# Mutating a nanobody against a Serratia transcriptional regulator

The target is a transcriptional regulator from Serratia, possibly one domain of it: MKALIGVMPEELIRKRILAIAKGEYQPQEREPKVWFTSMIALAQVLSNENIALLRLIDTARPETISQLAELSGRQVSNLSTTLKTLSGHGLVALEKQGRSVKPRALFTDFEIIVDQKLNARFSAA

The starting nanobody, numbered sequentially along its chain: QVQLVESGGGSVQAGGSLRLSCAASGTTDIINTMGWFRQAPGKEREGVAALYLKFDVPYYADSVKGRFTVSLDNAKNTVYLQMNSLKPEDTALYYCAATSNLFSLSLRPEDYHYWGQGTQVTVSA

Computed backbone of the complex, before any changes:
Amino acid sequence: MKALIGVMPEELIRKRILAIAKGEYQPQEREPKVWFTSMIALAQVLSNENIALLRLIDTARPETISQLAELSGRQVSNLSTTLKTLSGHGLVALEKQGRSVKPRALFTDFEIIVDQKLNARFSAA
Amino acid sequence: QVQLVESGGGSVQAGGSLRLSCAASGTTDIINTMGWFRQAPGKEREGVAALYLKFDVPYYADSVKGRFTVSLDNAKNTVYLQMNSLKPEDTALYYCAATSNLFSLSLRPEDYHYWGQGTQVTVSA
């Protein structure tokens, strides 16, 4: 599943959210659904290693974080931190299954858009 | 590892009011938007209201605008839906939902990753 990723400063994201709430803007289907506040923030989260992790989760479908740690060769504590970060960006869902947590990759492929026209739309407001 | 529990449903005569509550627990710091959805018998689940938590920005379906108010109690990790001027067509099972998507202020069920079990609201003529 492919994510369309946008980059927009936090103050513009706030203006976009307000415009949606006021009915002044409706997101289009091809508009990004995952956002980062900067290219640096994006690069820190969507490293090659983390993209490979998302694809591993999608293909191997581990039942627990411990199973994913075995499959990925990462320490459980490091993996838990990474999964929380990915989940906060809408890239992973963490699903409770009894006493354990099952990770689910929401996206495995990415298209990154830095769209000056879209950002400019909210800068004048 | 996000759990949502709704409460406050019940029966009321047309013109009456109810307040629904949704208590979030678990790793709630990853939640960016909470939404209220409803499903009447034989119908599709539809969005009612959403709240972007960080900026406290609400968004409403046209059918409830002016009658329903969504709000947040940050101290209790609880989102409320105040429903005023209730009509028989508001009768439905009401669900709380949440998403970690950074830009999501949406009434589409597919944009939400965490769901409660629902609370029944019945409005008699």
């Amino acid at each position: 599943m492919k994510a369309l990723i946008g980059v927009m400063p936090e103050e513009l994201i706030r203006k976009r959210i307000l415009a949606i709430a006021k009915g002044e803007y409706q997101p289009q289907e091809r508009e990004p659904k995952v956002w980062f506040t900067s290219m640096i923030a994006l690069a820190q989260v969507l490293s090659n290693e983390n993209i490979a992790l998302l694809r591993l989760i999608d293909t191997a479908r581990p039942e627990t974080i411990s199973q994913l740690a075995e499959l990925s060769g990462r320490q459980v504590s490091n993996l838990s931190t990474t999964l929380k970060t990915l989940s906060g960006h809408g890239l992973v869902a963490l699903e409770k299954q009894g006493r354990s947590v099952k990770p689910r990759a929401l996206f495995t492929d990415f298209e990154i858009i830095v769209d000056q026209k879209l950002n400019a739309r909210f800068s004048a407001a | 590892q996000v759990q949502l529990v709704e409460s406050g449903g019940g029966s009321v005569q047309a013109g009456g009011s109810l307040r629904l509550s949704c208590a979030a627990s678990g790793t709630t710091d990853i939640i960016n938007t909470m939404g209220w959805f409803r499903q009447a018998p034989g119908k599709e689940r539809e969005g009612v209201a959403a709240l972007y938590l960080k900026f406290d920005v609400p968004y409403y379906a046209d059918s409830v605008k002016g009658r329903f108010t969504v709000s947040l109690d940050n101290a209790k990790n609880t989102v409320y839906l105040q429903m005023n001027s209730l009509k028989p067509e508001d009768t439905a099972l009401y669900y709380c939902a949440a998403t970690s998507n950074l830009f999501s202020l949406s009434l589409r069920p597919e944009d939400y990753h965490y769901w409660g079990q629902g609370t029944q609201v019945t409005v008699s003529a």

However plausible they look, the structures and binding effects described here are all computed predictions, not measurements.

## L102I+F103E

Q: What happens when L102I+F103E reshapes a leucine and replaces an aromatic ring with an acid in the binder's CDR3?

A: The mutant scores level with the starting design, which remains the current lead. Originally, both residues rest against target W35, and F103 also meets target R16. E103 stays against W35, adds a hydrogen bond to it and forms a salt bridge with R16, while I102 only grazes target K33 and W35. The polar gains may offset the looser packing.

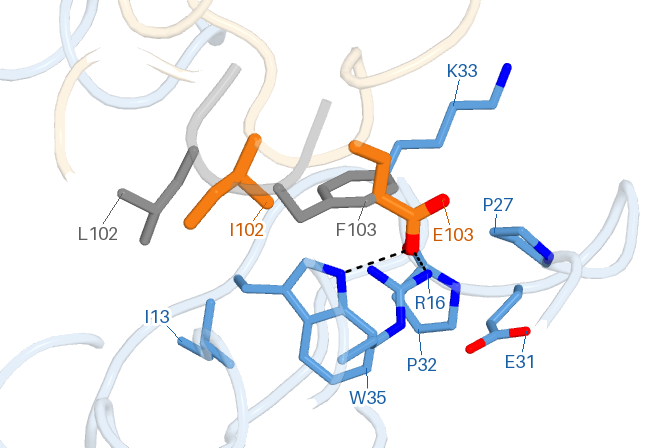
L102I+F103E near target R16, K33 and W35, with old side chains in gray, new ones in orange and target residues in blue. Here and below, any dashes link polar atoms that lie close in one sampled model; some don't hold up in repeat predictions, and the text doesn't count them.

## Y59T

Q: How does Y59T fare, putting a small polar side chain in CDR2?

A: It is predicted to diminish binding and is dropped. Y59 covers I20 and A21 on a target helix, and threonine is probably too small and polar for that hydrophobic patch. The mutant cannot be placed reliably on the target, so its contacts are unknown.

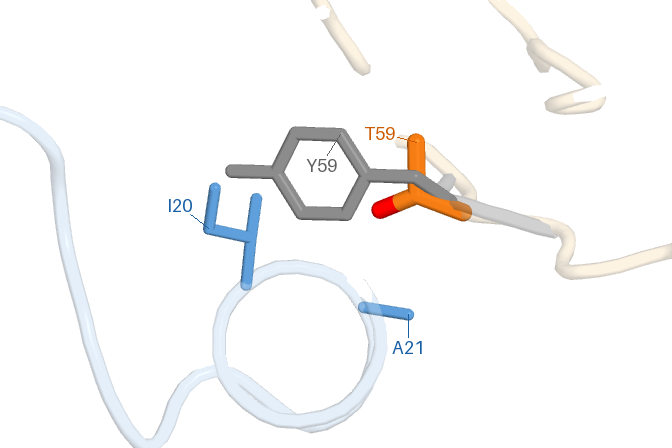
Y59T beside target I20 and A21.

## I30E+F103Q

Q: What comes of I30E+F103Q, which makes hydrophobic positions in CDR1 and CDR3 polar?

A: Predicted binding is about unchanged, and the current lead stays. I30 lies against target K84 and G88, whereas E30 keeps only K84. Q103 gives up target R16 but contacts V34 and W35, with hydrogen bonds to the backbone of K33 and W35. Binder L102 shifts from target W35 to K33, and binder Q1 leaves target V101. Gains and losses may cancel.

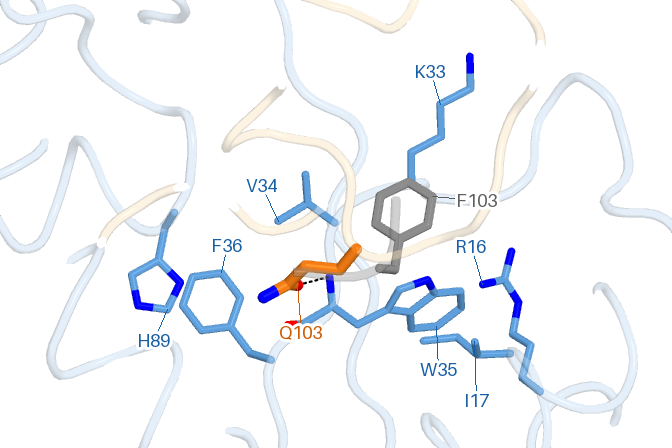
F103Q among target R16, K33, V34 and W35.

## K54I+F55Y

Q: In CDR2, K54I+F55Y removes a charge and adds a hydroxyl. What is the effect?

A: The pair scores below the current lead and is set aside. K54 forms a salt bridge with target E10, and F55 leans on target R14. Isoleucine cannot make that bridge, a plausible cost, but the mutant's placement is uncertain and neither mutation is tested alone.

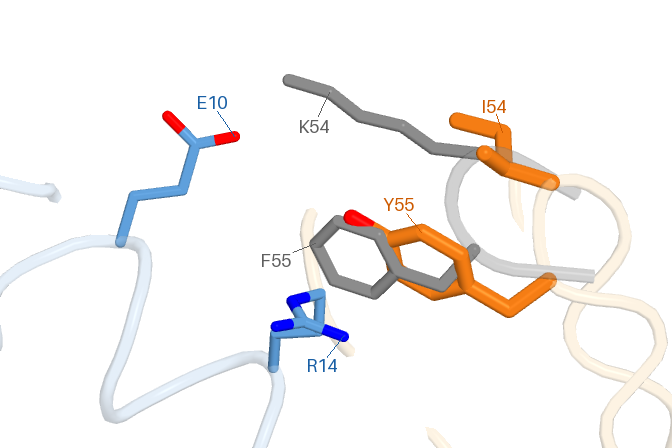
K54I+F55Y with target E10 and R14.

## N101L

Q: What does N101L do, exchanging a CDR3 amide for a hydrocarbon of similar size?

A: It is predicted to boost binding, and this mutant becomes the current lead. N101 only brushes target K33 and V34, while L101 settles against target G90. Glycine leaves its backbone exposed, and leucine may cover that surface well. Elsewhere, binder Q1 gains contact with target K96 and binder L102 loses target W35.

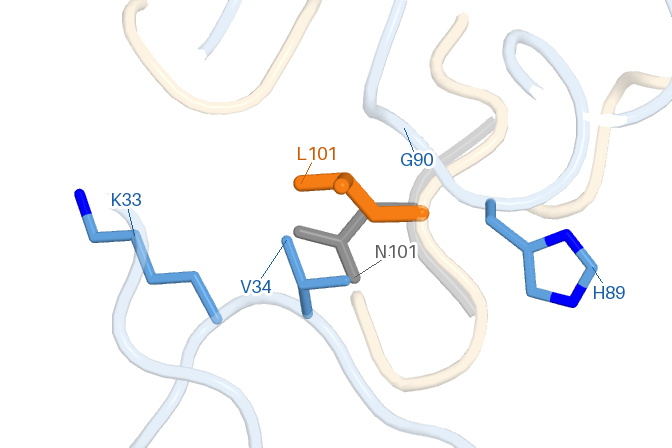
N101L near target K33, V34, H89 and G90.

## L101D+E110Y

Q: How does CDR3 respond to L101D+E110Y, which adds one acid and removes another?

A: This mutant scores far below the current lead and is discarded. L101 contacts target G90, whereas E110 has no lasting partner. No dependable arrangement emerges for the mutant. Burying a charge where leucine sat could be costly, though E110Y may share the responsibility.

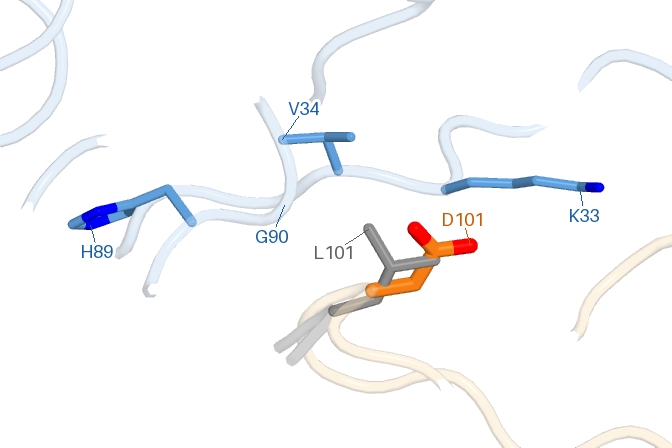
L101D near target K33, V34, H89 and G90.

## F55S

Q: What follows when F55S trades a CDR2 ring for serine?

A: The modelled interface deteriorates, so F55 stays. The ring lies against target R14, but serine finds no consistent contact, and the neighbouring salt bridge from binder K54 to target E10 disappears. Bulk here may both cover the helix and hold the loop in position.

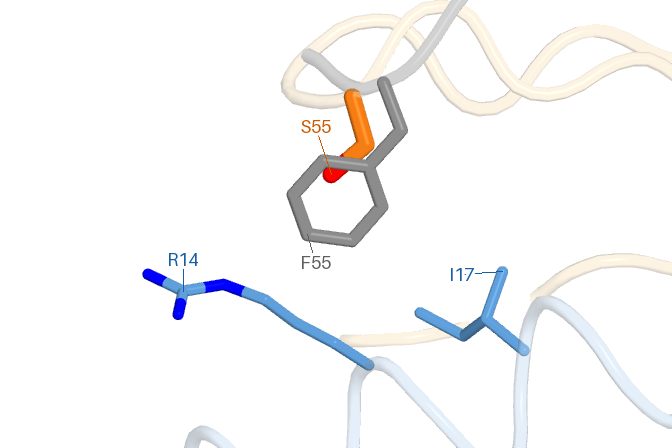
F55S beside target R14 and I17.

## P58R

Q: What does P58R bring, placing a long, positive side chain in CDR2?

A: It scores about the same as the current lead and is not kept. Proline and arginine alike only skim target A21, although binder Y59 loses its contact with target I20. Position 58 appears to lie at the margin of the interface.

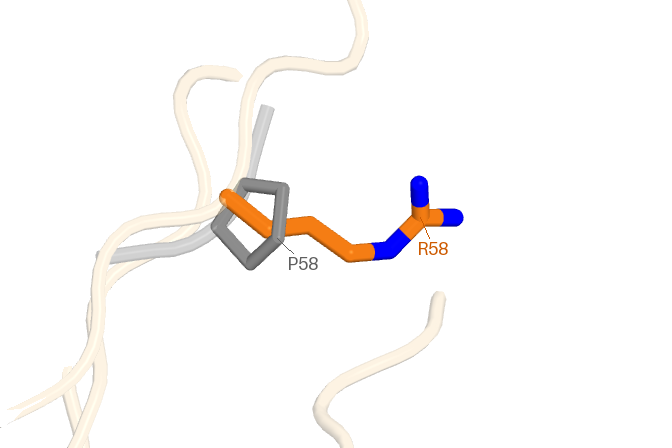
P58R, with no target residue close enough to be drawn.

## L101N+L105I

Q: L101N+L105I restores the original asparagine and swaps a CDR3 leucine for its isomer. Where does it land?

A: Predicted binding holds steady, and the current lead keeps both leucines. N101 trades firm contact with target G90 for glancing ones with K33, V34 and G90. I105 retains target I17 and touches I20 in place of A21. Since N101L helped alone, L105I might compensate for its reversal, but it is not tested separately.

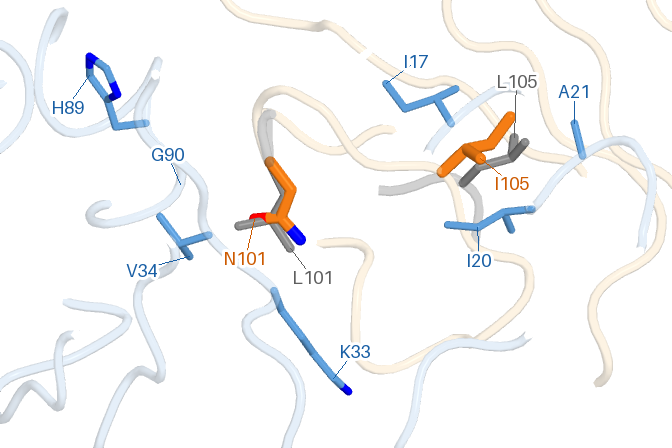
L101N+L105I with target I17, I20, A21, K33, V34 and G90.

## D56G+F103Y

Q: What results from D56G+F103Y, removing a CDR2 side chain and adding a hydroxyl in CDR3?

A: The modelled interface is about as good as before, and neither mutation is carried forward. Position 56 makes no persistent contact as either residue. In the current lead F103 sits against target I13 and W35, and Y103 does the same, as expected of such similar rings.

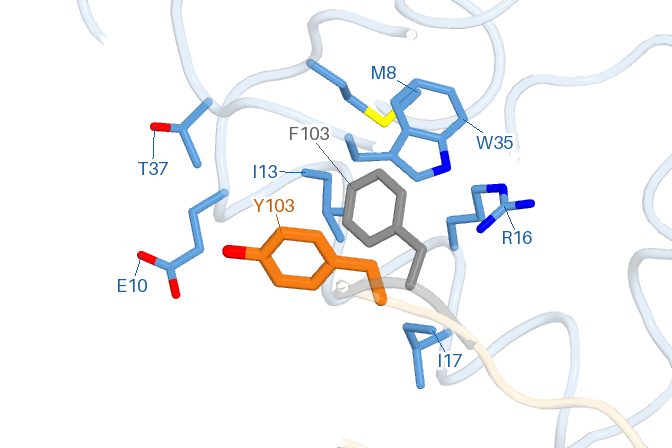
F103Y among target I13, R16, W35 and T37.

## Y114F

Q: What happens when Y114F removes a hydroxyl at the end of CDR3?

A: The mutation is predicted to diminish binding, and tyrosine is retained. Y114 hydrogen-bonds to the backbone of target L94, while F114 has no stable contact. Binder Q1 also loses target V101, binder H113 loses target L106, and the salt bridge from binder D29 to target K84 breaks. The hydroxyl may therefore help set the position of this whole side of the nanobody.

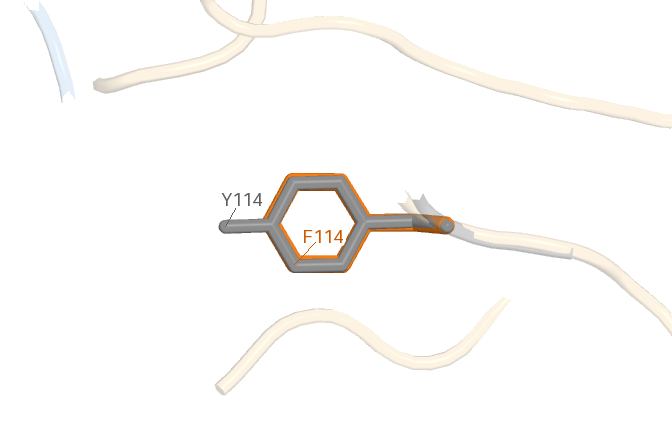
Y114F, with the old binder laid onto the new pose and no target residue close enough to be drawn.

## Y59I+R108Y

Q: How does Y59I+R108Y compare, with an aliphatic residue in CDR2 and one less charge in CDR3?

A: It scores on a par with the current lead, which stands. I59 keeps target A21 but not I20, and binder Q1 loses target K96. R108 sits near the likewise positive target K33; Y108 removes that pairing without forming a lasting contact. Relief from repulsion may balance the reduced packing, or both effects may be small.

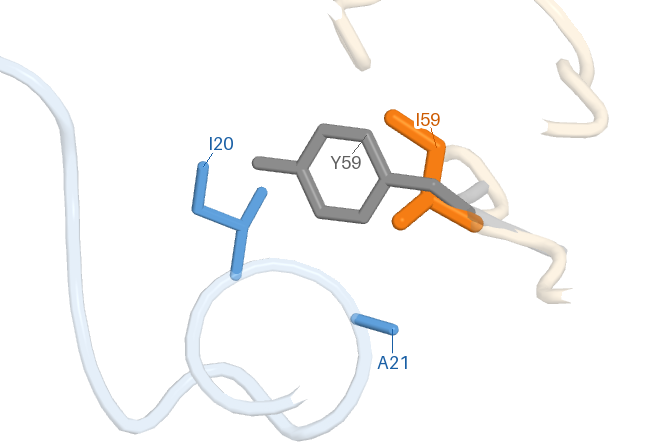
Y59I beside target I20 and A21.

## F55L+Y59V

Q: What if F55L+Y59V replaces two CDR2 rings with smaller hydrophobic side chains?

A: Predicted binding hardly moves, and the pair is not adopted. L55 contacts target I17 instead of R14, V59 only grazes target I20, and binder V57 slides from target I17 to A21. Set beside F55S and Y59T, this suggests that the helix tolerates smaller partners more readily when they are nonpolar.

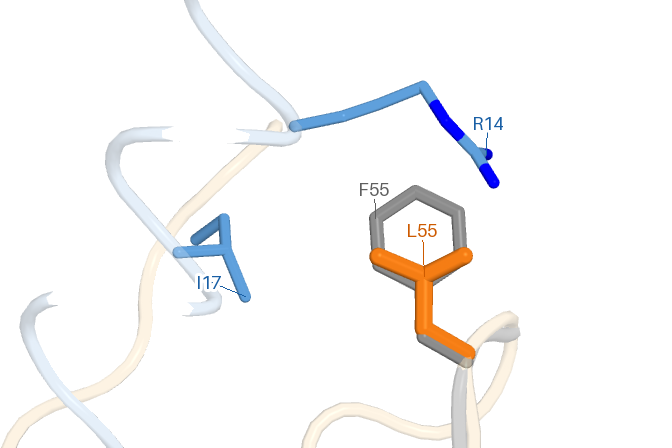
F55L beside target R14 and I17.

## S100L

Q: What is the effect of S100L, which makes a small CDR3 residue larger and hydrophobic?

A: The modelled interface improves, making this mutant the current lead. S100 hydrogen-bonds to the backbone of target S87. L100 instead bonds through its own backbone to that of target G90 and rests against A93. The gain plausibly comes from adding nonpolar contact while still holding a hydrogen bond.

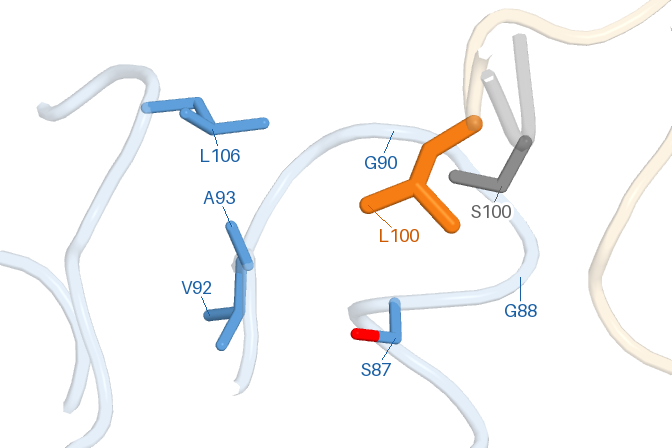
S100L among target S87, G90 and A93.

## I30D

Q: How does a short acid fare in CDR1, in the mutant I30D?

A: It scores below the current lead and is rejected. I30 spans target K84 and G88, but D30 reaches only G88. It makes no salt bridge with K84, and the existing one from binder D29 is lost, as is the backbone bond between binder L100 and target G90. A nearby lysine does not guarantee a partner for an added acid.

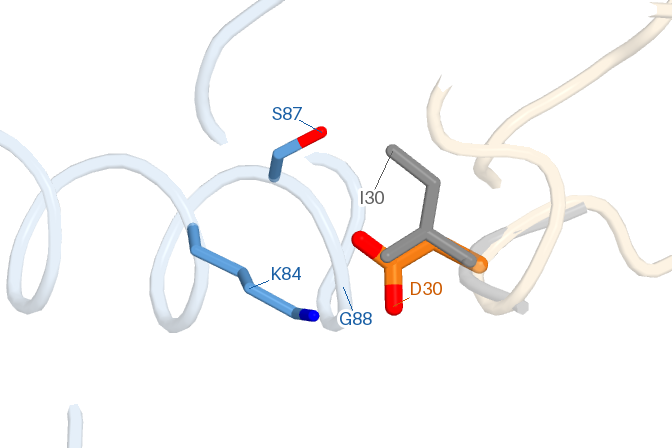
I30D near target K84, S87 and G88.

## I30Q

Q: What does I30Q do, offering a longer, neutral side chain at the same position?

A: The modelled interface deteriorates again, so I30 remains. Q30 hydrogen-bonds to target S87 and the backbone of K84, but isoleucine's packing is gone, along with the bond from binder L100 to target G90. Both single mutations here break that bond, which may explain why I30E was tolerated before it existed, although F103Q accompanied that change.

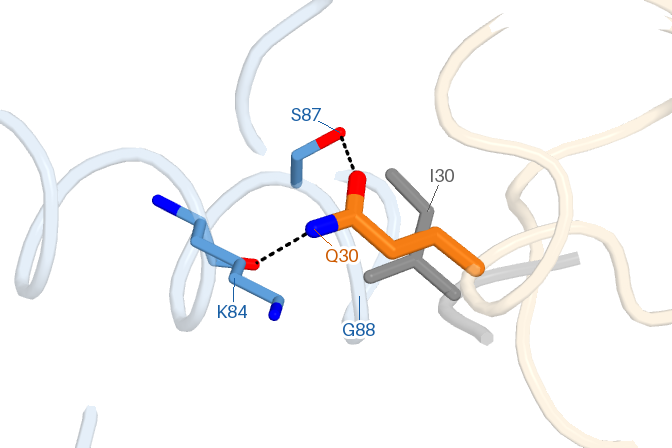
I30Q near target K84, S87 and G88.

## Y52N

Q: What comes of Y52N, which replaces a CDR2 ring with a small amide?

A: The mutant scores above the current lead and takes its place. Y52 lies against target I17, whereas N52 scarcely reaches it, and no new interaction appears. The contacts do not explain this gain.

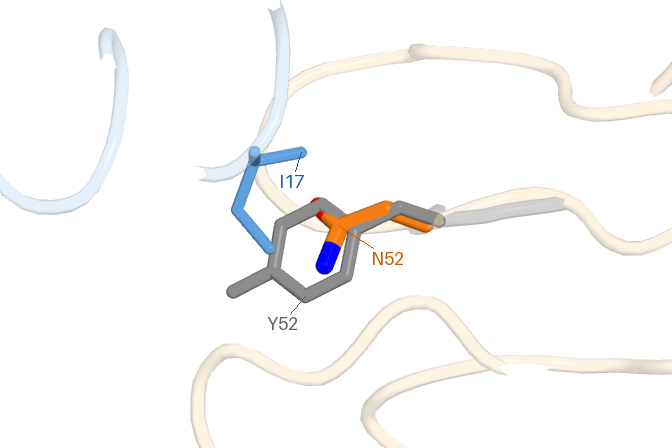
Y52N beside target I17.

## T99S+F103Y

Q: Within CDR3, T99S+F103Y removes a methyl group and adds a hydroxyl. How does it fare?

A: The pair is predicted to boost binding and is adopted. Neither T99 nor S99 holds a target contact, and Y103 meets target I13, W35 and T37 just as F103 does. F103Y made no difference alongside D56G, so T99S or the altered background may matter, but the contacts offer no explanation and neither mutation can take sole credit.

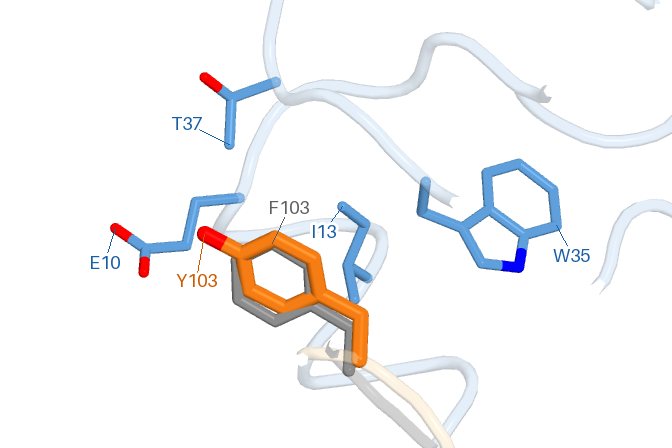
F103Y among target E10, I13, W35 and T37.

## Y52N+T99S+S100L+N101L+F103Y

The best design overall carries these five mutations, scores far above the starting nanobody and has a confidently predicted interface.

Its sequence is: QVQLVESGGGSVQAGGSLRLSCAASGTTDIINTMGWFRQAPGKEREGVAALNLKFDVPYYADSVKGRFTVSLDNAKNTVYLQMNSLKPEDTALYYCAASLLLYSLSLRPEDYHYWGQGTQVTVSA

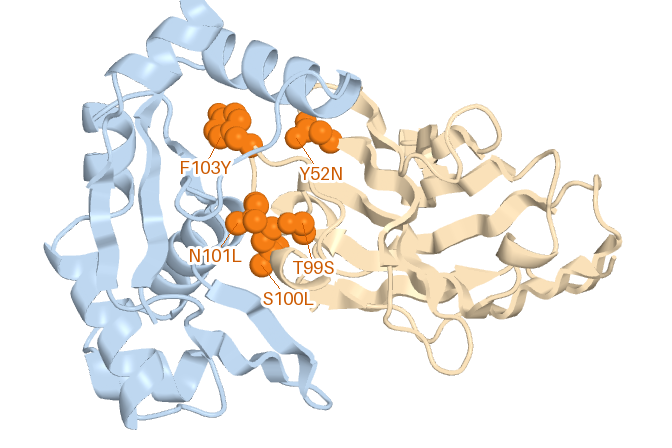
The whole final complex, with the target in pale blue, the binder in pale orange and the side chains that differ from the start as orange spheres.

## What this target wants from a binder

The predictions favor leucines at binder positions 100 and 101, each of which helped when introduced near target G90, although L101 holds no steady contact in the final model. They also favor hydrophobic cover for the target helix from I13 to A21, supplied by binder F55, V57, Y59 and L105. Position 52 is an exception, preferring asparagine to tyrosine. A ring at binder 103 sits against target I13, W35 and T37, though polar residues are tolerated there in paired mutations.

Polar anchors surround this packing. Binder D29, K54 and D111 form salt bridges with target K84, E10 and K33, respectively, while binder Q1 and Y114 hydrogen-bond to the backbone of target L94.

The predictions argue against small polar residues at binder 55 and 59, aspartate or glutamine in place of I30, and loss of the Y114 hydroxyl. With less certainty, because the evidence comes from pairs, they also disfavor an acid at 101 and removal of the charge at 54.